Mutations in a minibinder against an Asgard group Roadblock/LAMTOR2 domain-containing protein

Target sequence: MPKMNLEVKMEILHRRMNNHEEIKGSILLRDNGLHISSNIPPELPEGRKLSAYIANIWRHLYKINDLDEGIFRLKDGIQVYMKYIPSRKIILTTLSNNADDSSMKELMKNYSKLFQNIFQ

Starting binder: MKTKRIRLNLSGTITTKNGDERVLFDLEDVEVPKKDERALAIALALAGGVEGAFDDEEAAEDFRRDMAELVELFFDDEE

In silico complex, binder last:
């Protein structure tokens, strides 16, 4: 089977993520906050900019080798979940609204492995 | 001239691989303009500028500069 384009693989994973009720949008960033890929519904156009700001905060704090995940609670019940994938220097990010933290941590864990595996 | 302003509570935490949680910011009653989507970006920039978040003033300044660049990059056409 011919190799699938990385952009297509990312699109498929984002679509799968956004099919979960808890996830309103998903974003993949480099660890400096620059956008790689995303699936953000049209009603949330600022989600990419918001995630870049949060990733920049993350990038500058401590440069911790054991940094794993972050939860940012914003206005109107909006939550941003981030999981660092150090082997690829990428950050998986989701936007949710009033989601259960335990459920989101499990989803982020599973999808971070999937994103790690498609990146070379 | 009247501009509606709202008060927000904002918080951010990180977790290390061994399960330790650290609070990056926990801001109460931050007053921002209601109609401006940039108000959230401004609030986050202020949160990142909190003195306790950085041990090094140079790192704090680099962060503030990087945030200013990101704001300019993403909101430039919205002014």

All structures and binding effects described here were predicted by computation, and none was measured.

The first variant was L10Y+I14M+F25L. On the binder's strands, L10 had touched target L74, I14 target L67, and F25 target F72. Binding was predicted to go down, and the starting design remained the baseline. No reliable pose emerged. Reshaping three hydrophobic contacts together may have spoiled the fit.

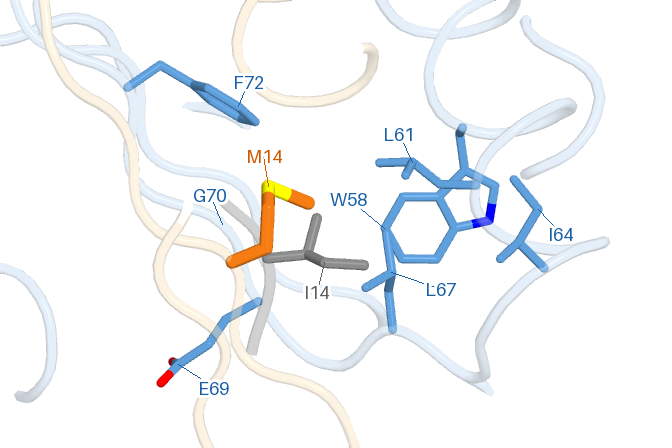
I14M near target L61, L67 and F72, with the old side chain gray, the new one orange and target residues blue. Only one of the repeated predictions is pictured each time, with dashes for its possible hydrogen bonds; some don't hold up in repeat predictions, and the text doesn't count them.

F25L+E37F+F63S+F74I changed the ring against target F72, a loop residue without steady contact, and two second-helix rings: F63 against target I57 and H60, and F74 against target K49 and A52. Checked in silico, it looked like a downgrade. The complex could not be placed with confidence, plausibly because three aromatic contacts were lost at once.

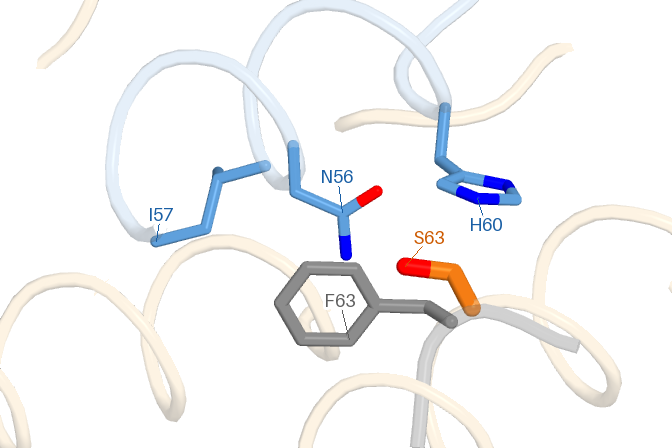
F63S with target N56, I57 and H60.

Next came T15R+F54K+D62M+D66N. Binder T15 had formed backbone hydrogen bonds with target D68 and E69, and loop residue F54 had rested on target H60 and L61. In the second helix, D62 had grazed target H60, while D66 hydrogen-bonded to it and salt-bridged target R59. With these mutations, predicted binding appeared diminished, and the pose was uncertain. Putting a charge against a leucine and removing a salt bridge were both possible causes.

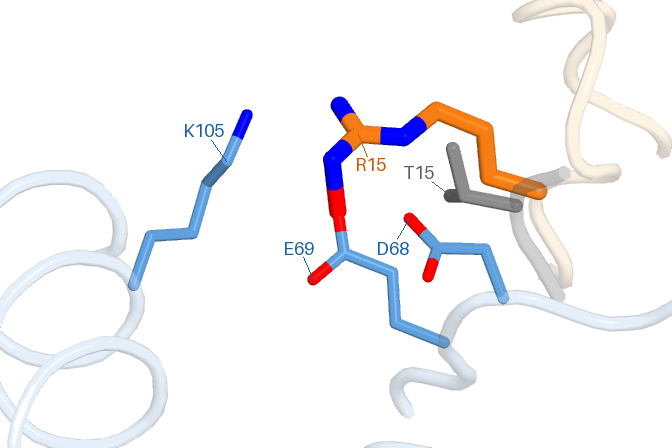
T15R with target D68, E69 and K105.

A41I+F74D altered a first-helix alanine with no steady contact and the ring beside target K49 and A52. Computed binding stayed about level, and the baseline was kept. D74 only brushed target Y53, but binder I41 and E37 now met that tyrosine, and binder L44 reached target I57. These gains may have offset the lost ring.

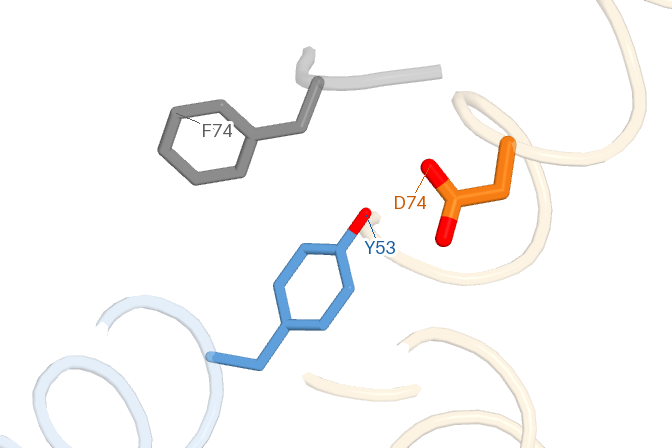
F74D with target Y53.

S11A+L24V involved both binder strands. S11 had paired through its backbone with target R73, and L24 had lain against target L61 and F72. In silico, the pair looked like a step back and gave no dependable pose. Valine has less reach than leucine, but the contacts did not establish a cause.

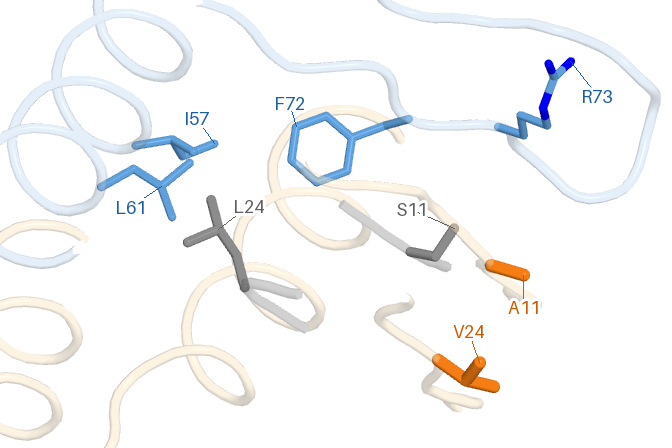
S11A+L24V with target I57, L61, F72 and R73.

In G52P+A53V+F75K, the first-helix residue G52 had lacked steady contact, A53 had skimmed target L61, and loop residue F75 had leaned on target K49 and Y53. Binding appeared weaker in the prediction, with the pose unresolved. Proline may have distorted the helix, or the new lysine may have been repelled by target K49.

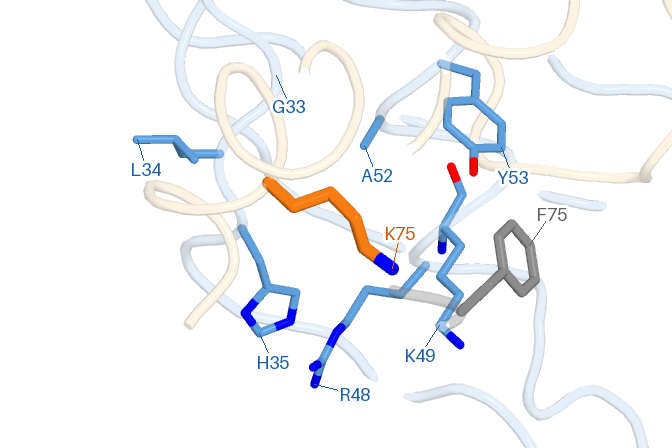
F75K with target R48, K49, A52 and Y53.

K17L+M67L+L70N changed a loop lysine that touched target D66 and bonded to its backbone, plus two second-helix residues against target Y53 and N56. Predicted binding stayed put, as did the baseline. L17 kept the backbone bond and added contact with target L67 and D68. Binder L67 just grazed target N56, and N70 hydrogen-bonded to it. Gains in the loop perhaps balanced poorer coverage of target Y53.

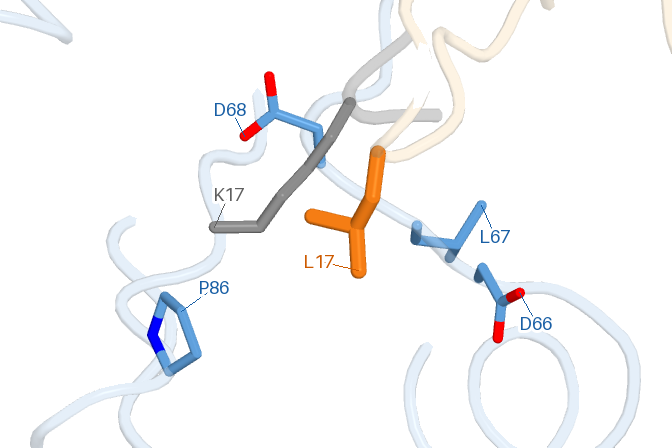
K17L with target D66, L67 and D68.

S11A+K17A+A59L shortened the residues backbone-bonded to target R73 and D66, and enlarged a second-helix alanine without steady contact. Checked computationally, it looked like an upgrade and became the baseline. Both backbone bonds survived, since they need no particular side chain, and L59 reached target I64. That added hydrophobic contact was the likeliest benefit, although it was not isolated. S11A, part of an earlier setback, was evidently tolerable here.

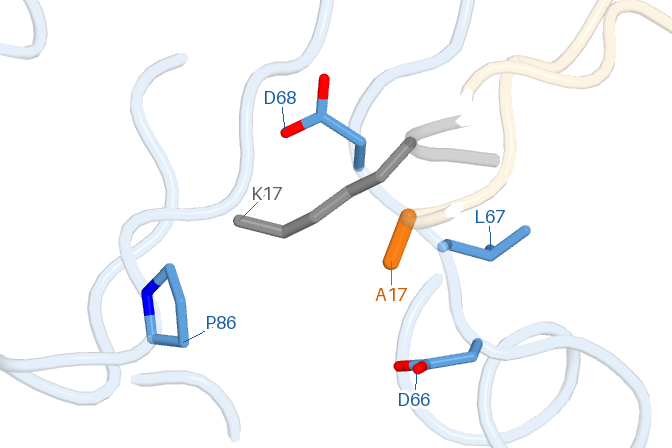
K17A with target D66, L67 and D68.

L10Q+A39I+F74V followed. Binder L10 had contacted target L74, first-helix A39 had sat against target P45 and L50, and F74 had covered target K49, A52 and Y53. Modelled binding appeared sharply diminished, with no trustworthy pose. Glutamine is a poor partner for leucine, and isoleucine may have crowded the space that alanine occupied.

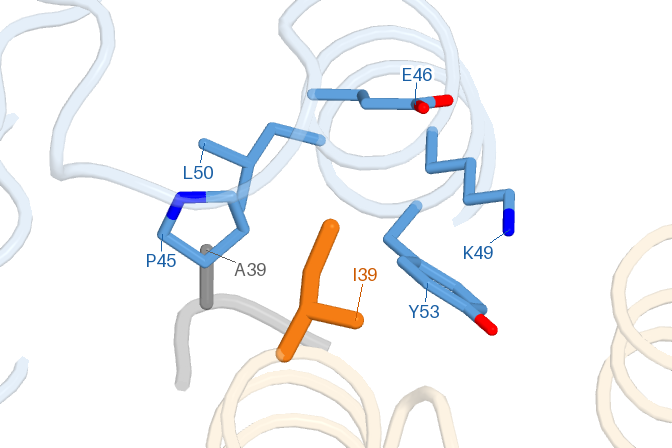
A39I with target P45, K49, L50 and Y53.

N18D+V71I changed a loop residue without steady contact and a second-helix valine that only brushed target Y53. Predicted binding rose greatly, making this the baseline. The pose shifted: I71 met target L74, while binder L59, F63 and D66 gained target K63, L61 and N56, respectively. Lost were binder N9's backbone bond to target K75, E37's salt bridge to target K49 and I42's contact with target L74. The second helix probably seated better on the hydrophobic face. D18 still had no steady contact, but an indirect contribution could not be excluded.

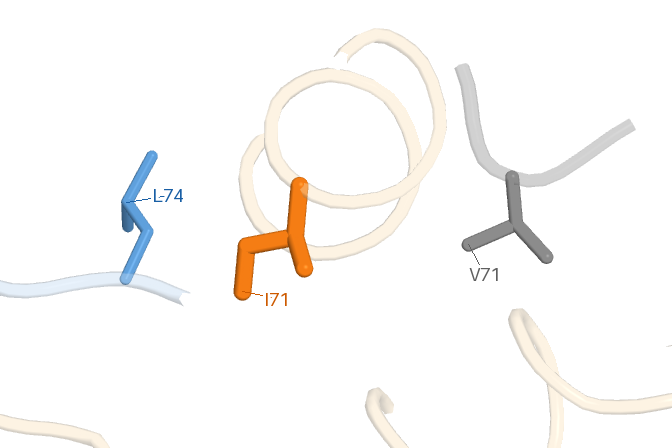
V71I with target L74.

In T15N+A17G+F25Y+F63Y, binder T15 and A17 had bonded to the backbone of target D66, D68 and E69. F25 had touched target F72, and F63 target I57, H60 and L61. The computed result was a major downgrade, lacking a credible pose. Asparagine and glycine may have loosened the strand and its loop, while the tyrosines may have forced hydroxyls into nonpolar surroundings.

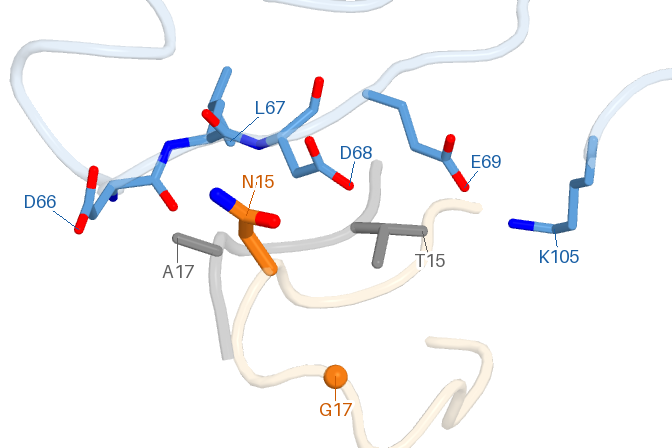
T15N+A17G with target D66, L67, D68 and E69.

L24V+A53V+D62L+R64A came next. Binder L24 had touched target L61 and F72, and A53 had grazed target I64. In the second helix, D62 had rested on target H60, and R64 had no steady partner. Binding appeared enhanced in the model, and all four mutations entered the baseline. V24 kept only target L61, V53 lightly touched target I64 and N65, L62 stayed on target H60, and A64 remained out of contact. Leucine may have suited the histidine ring, and the helix itself, better than aspartate. Both valines had appeared in earlier losing variants, so neither was harmful in every setting.

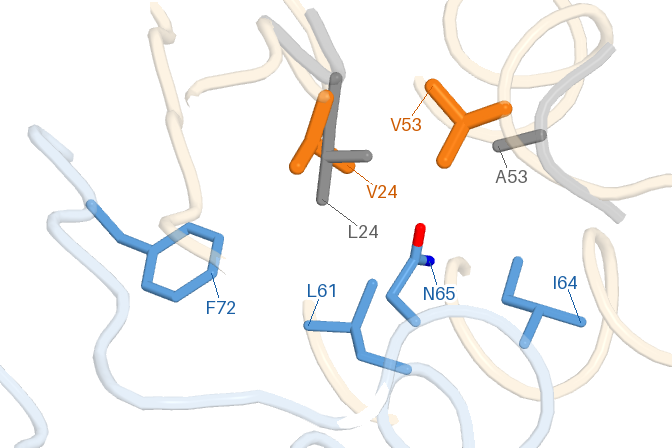
L24V+A53V with target L61, I64, N65 and F72.

T15L+L62F replaced the strand threonine paired with target D68 and E69 and the leucine on target H60. Predicted binding fell steeply, and the complex had no clear arrangement. Every variant replacing T15 had now lost, suggesting that its small, strand-favoring side chain mattered, though the bulk of F62 could also have been responsible.

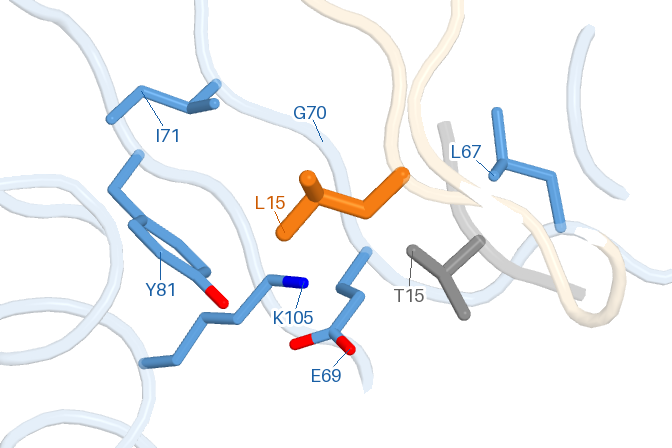
T15L with target L67, E69, I71 and K105.

In L10Q+E21N+L70V, binder L10 had touched target L74, second-strand E21 had salt-bridged target K105, and L70 had spanned target Y53, I57 and L74. In silico, this was a large step down. Q10 lay against target R73 and L74 and hydrogen-bonded to the latter's backbone. N21 lost the salt bridge, and V70 traded target I57 for L50. The new hydrogen bond apparently could not repay the lost charge pair and reduced hydrophobic bulk.

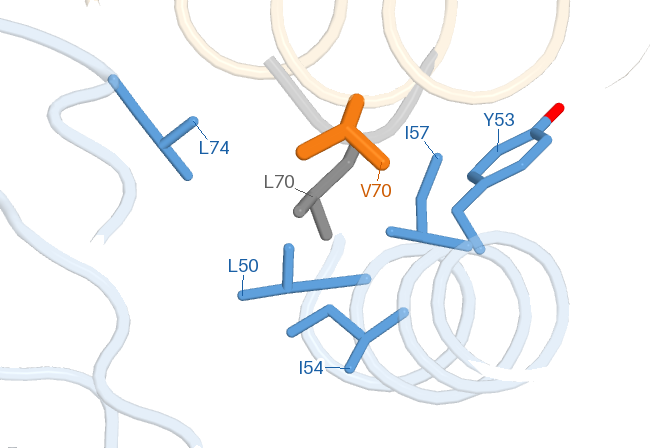
L70V with target L50, Y53, I57 and L74.

T13D+E69N changed a strand residue backbone-bonded to target I71 and a second-helix residue against target Y53. With the pair in place, predicted binding appeared essentially unaffected, and the baseline stood. Both contacts persisted, suggesting that neither depended on the exact polar side chain.

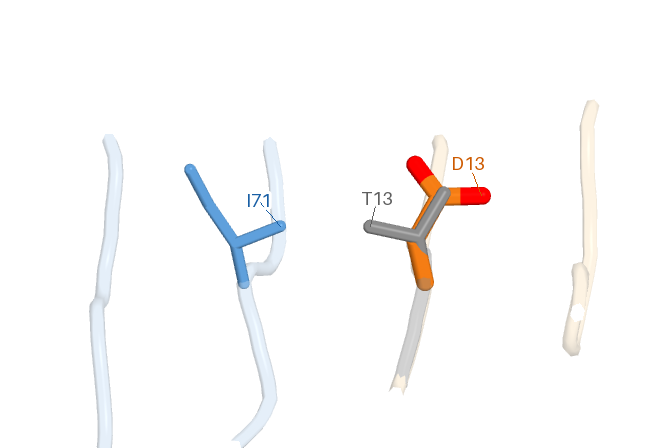
T13D with target I71.

T13V+F54P+I71L+F75Q altered that same strand position and three hydrophobic contacts: binder F54 with target H60, L61 and I64, I71 with target L74, and F75 with target K75. Binding was predicted to drop heavily, and no pose was convincing. Valine generally suits a strand, so the lost rings or the proline's backbone constraint seemed likelier causes.

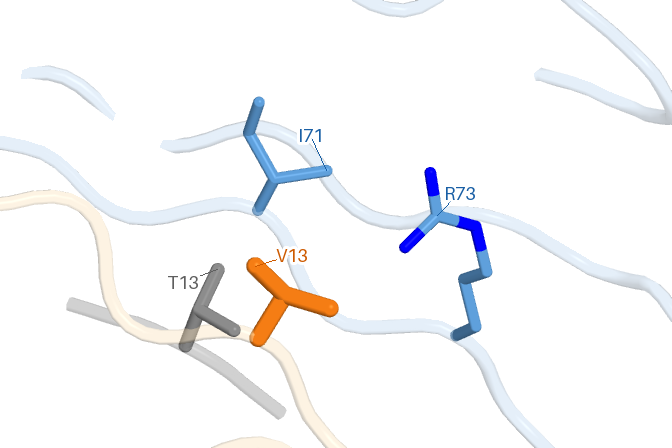
T13V with target I71 and R73.

In I6V+A11R+D26E+V53E, strand residues I6 and D26 had lacked steady contacts, A11 had paired with the backbone of target R73, and V53 had skimmed target I64 and N65. Checked by computation, it looked like a severe downgrade. R11 kept the backbone bond but brought its positive charge near target R73, and binder K34 approached target K75. V6, E26 and E53 had no steady partners, while binder V24 lost target L61 and L73 lost target P45. Charge repulsion and weakened hydrophobic contact probably both contributed.

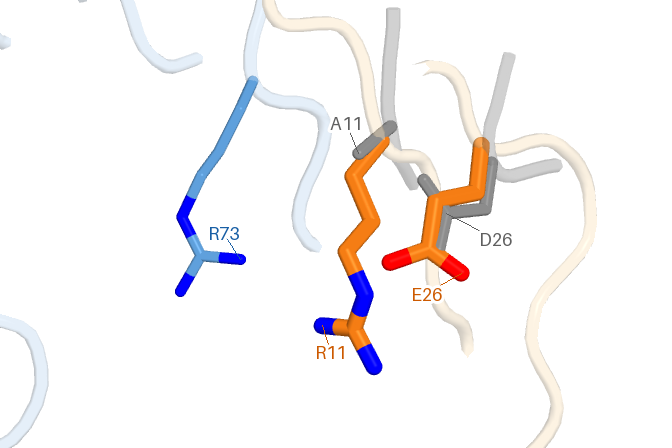
A11R+D26E with target R73.

The best design overall was therefore the baseline carrying S11A+K17A+N18D+L24V+A53V+A59L+D62L+R64A+V71I. It was predicted to bind far better than the start, with a confidently modelled interface.

Final binder: MKTKRIRLNLAGTITTADGDERVVFDLEDVEVPKKDERALAIALALAGGVEGVFDDEELAELFARDMAELIELFFDDEE

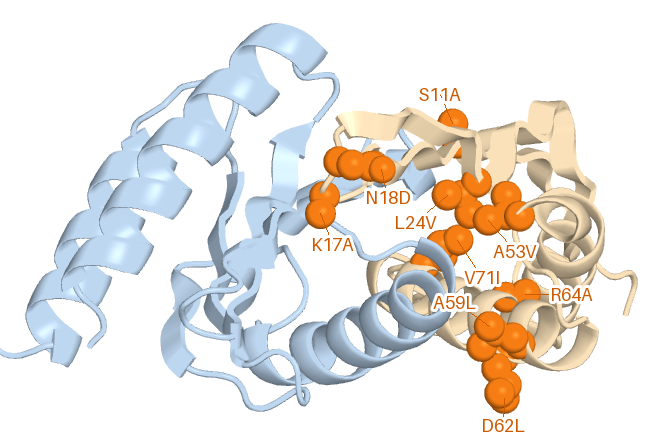
The final complex, with the target pale blue, the binder pale orange and the mutated side chains as orange spheres.

The predictions favored a binder that paired a strand with the target's backbone at D66, D68, E69, I71 and R73. Alanine sufficed at binder positions 11 and 17, position 13 accepted threonine or aspartate, and threonine was the safest choice at 15. Beside that strand, they favored keeping binder L10 on target L74, I14 on target L61 and L67, F25 on target F72, and acidic E21 opposite target K105.

They also favored broad hydrophobic cover of the neighboring helical face. Binder F54, L59, L62 and F63 covered the patch around target I57, H60, L61 and I64. Binder M67, L70 and I71 continued across target Y53, I57, F72 and L74, and L73 and F74 reached target P45 and L50. Position 74 had tolerated aspartate alongside A41I, but only before the pose shifted.

The predictions argued against replacing F25, F54 or F63, making position 10 polar, introducing proline at 52 or 54, and placing positive charge near target R73 or K75. Every variant combined mutations, so these preferences remained inferences about individual residues.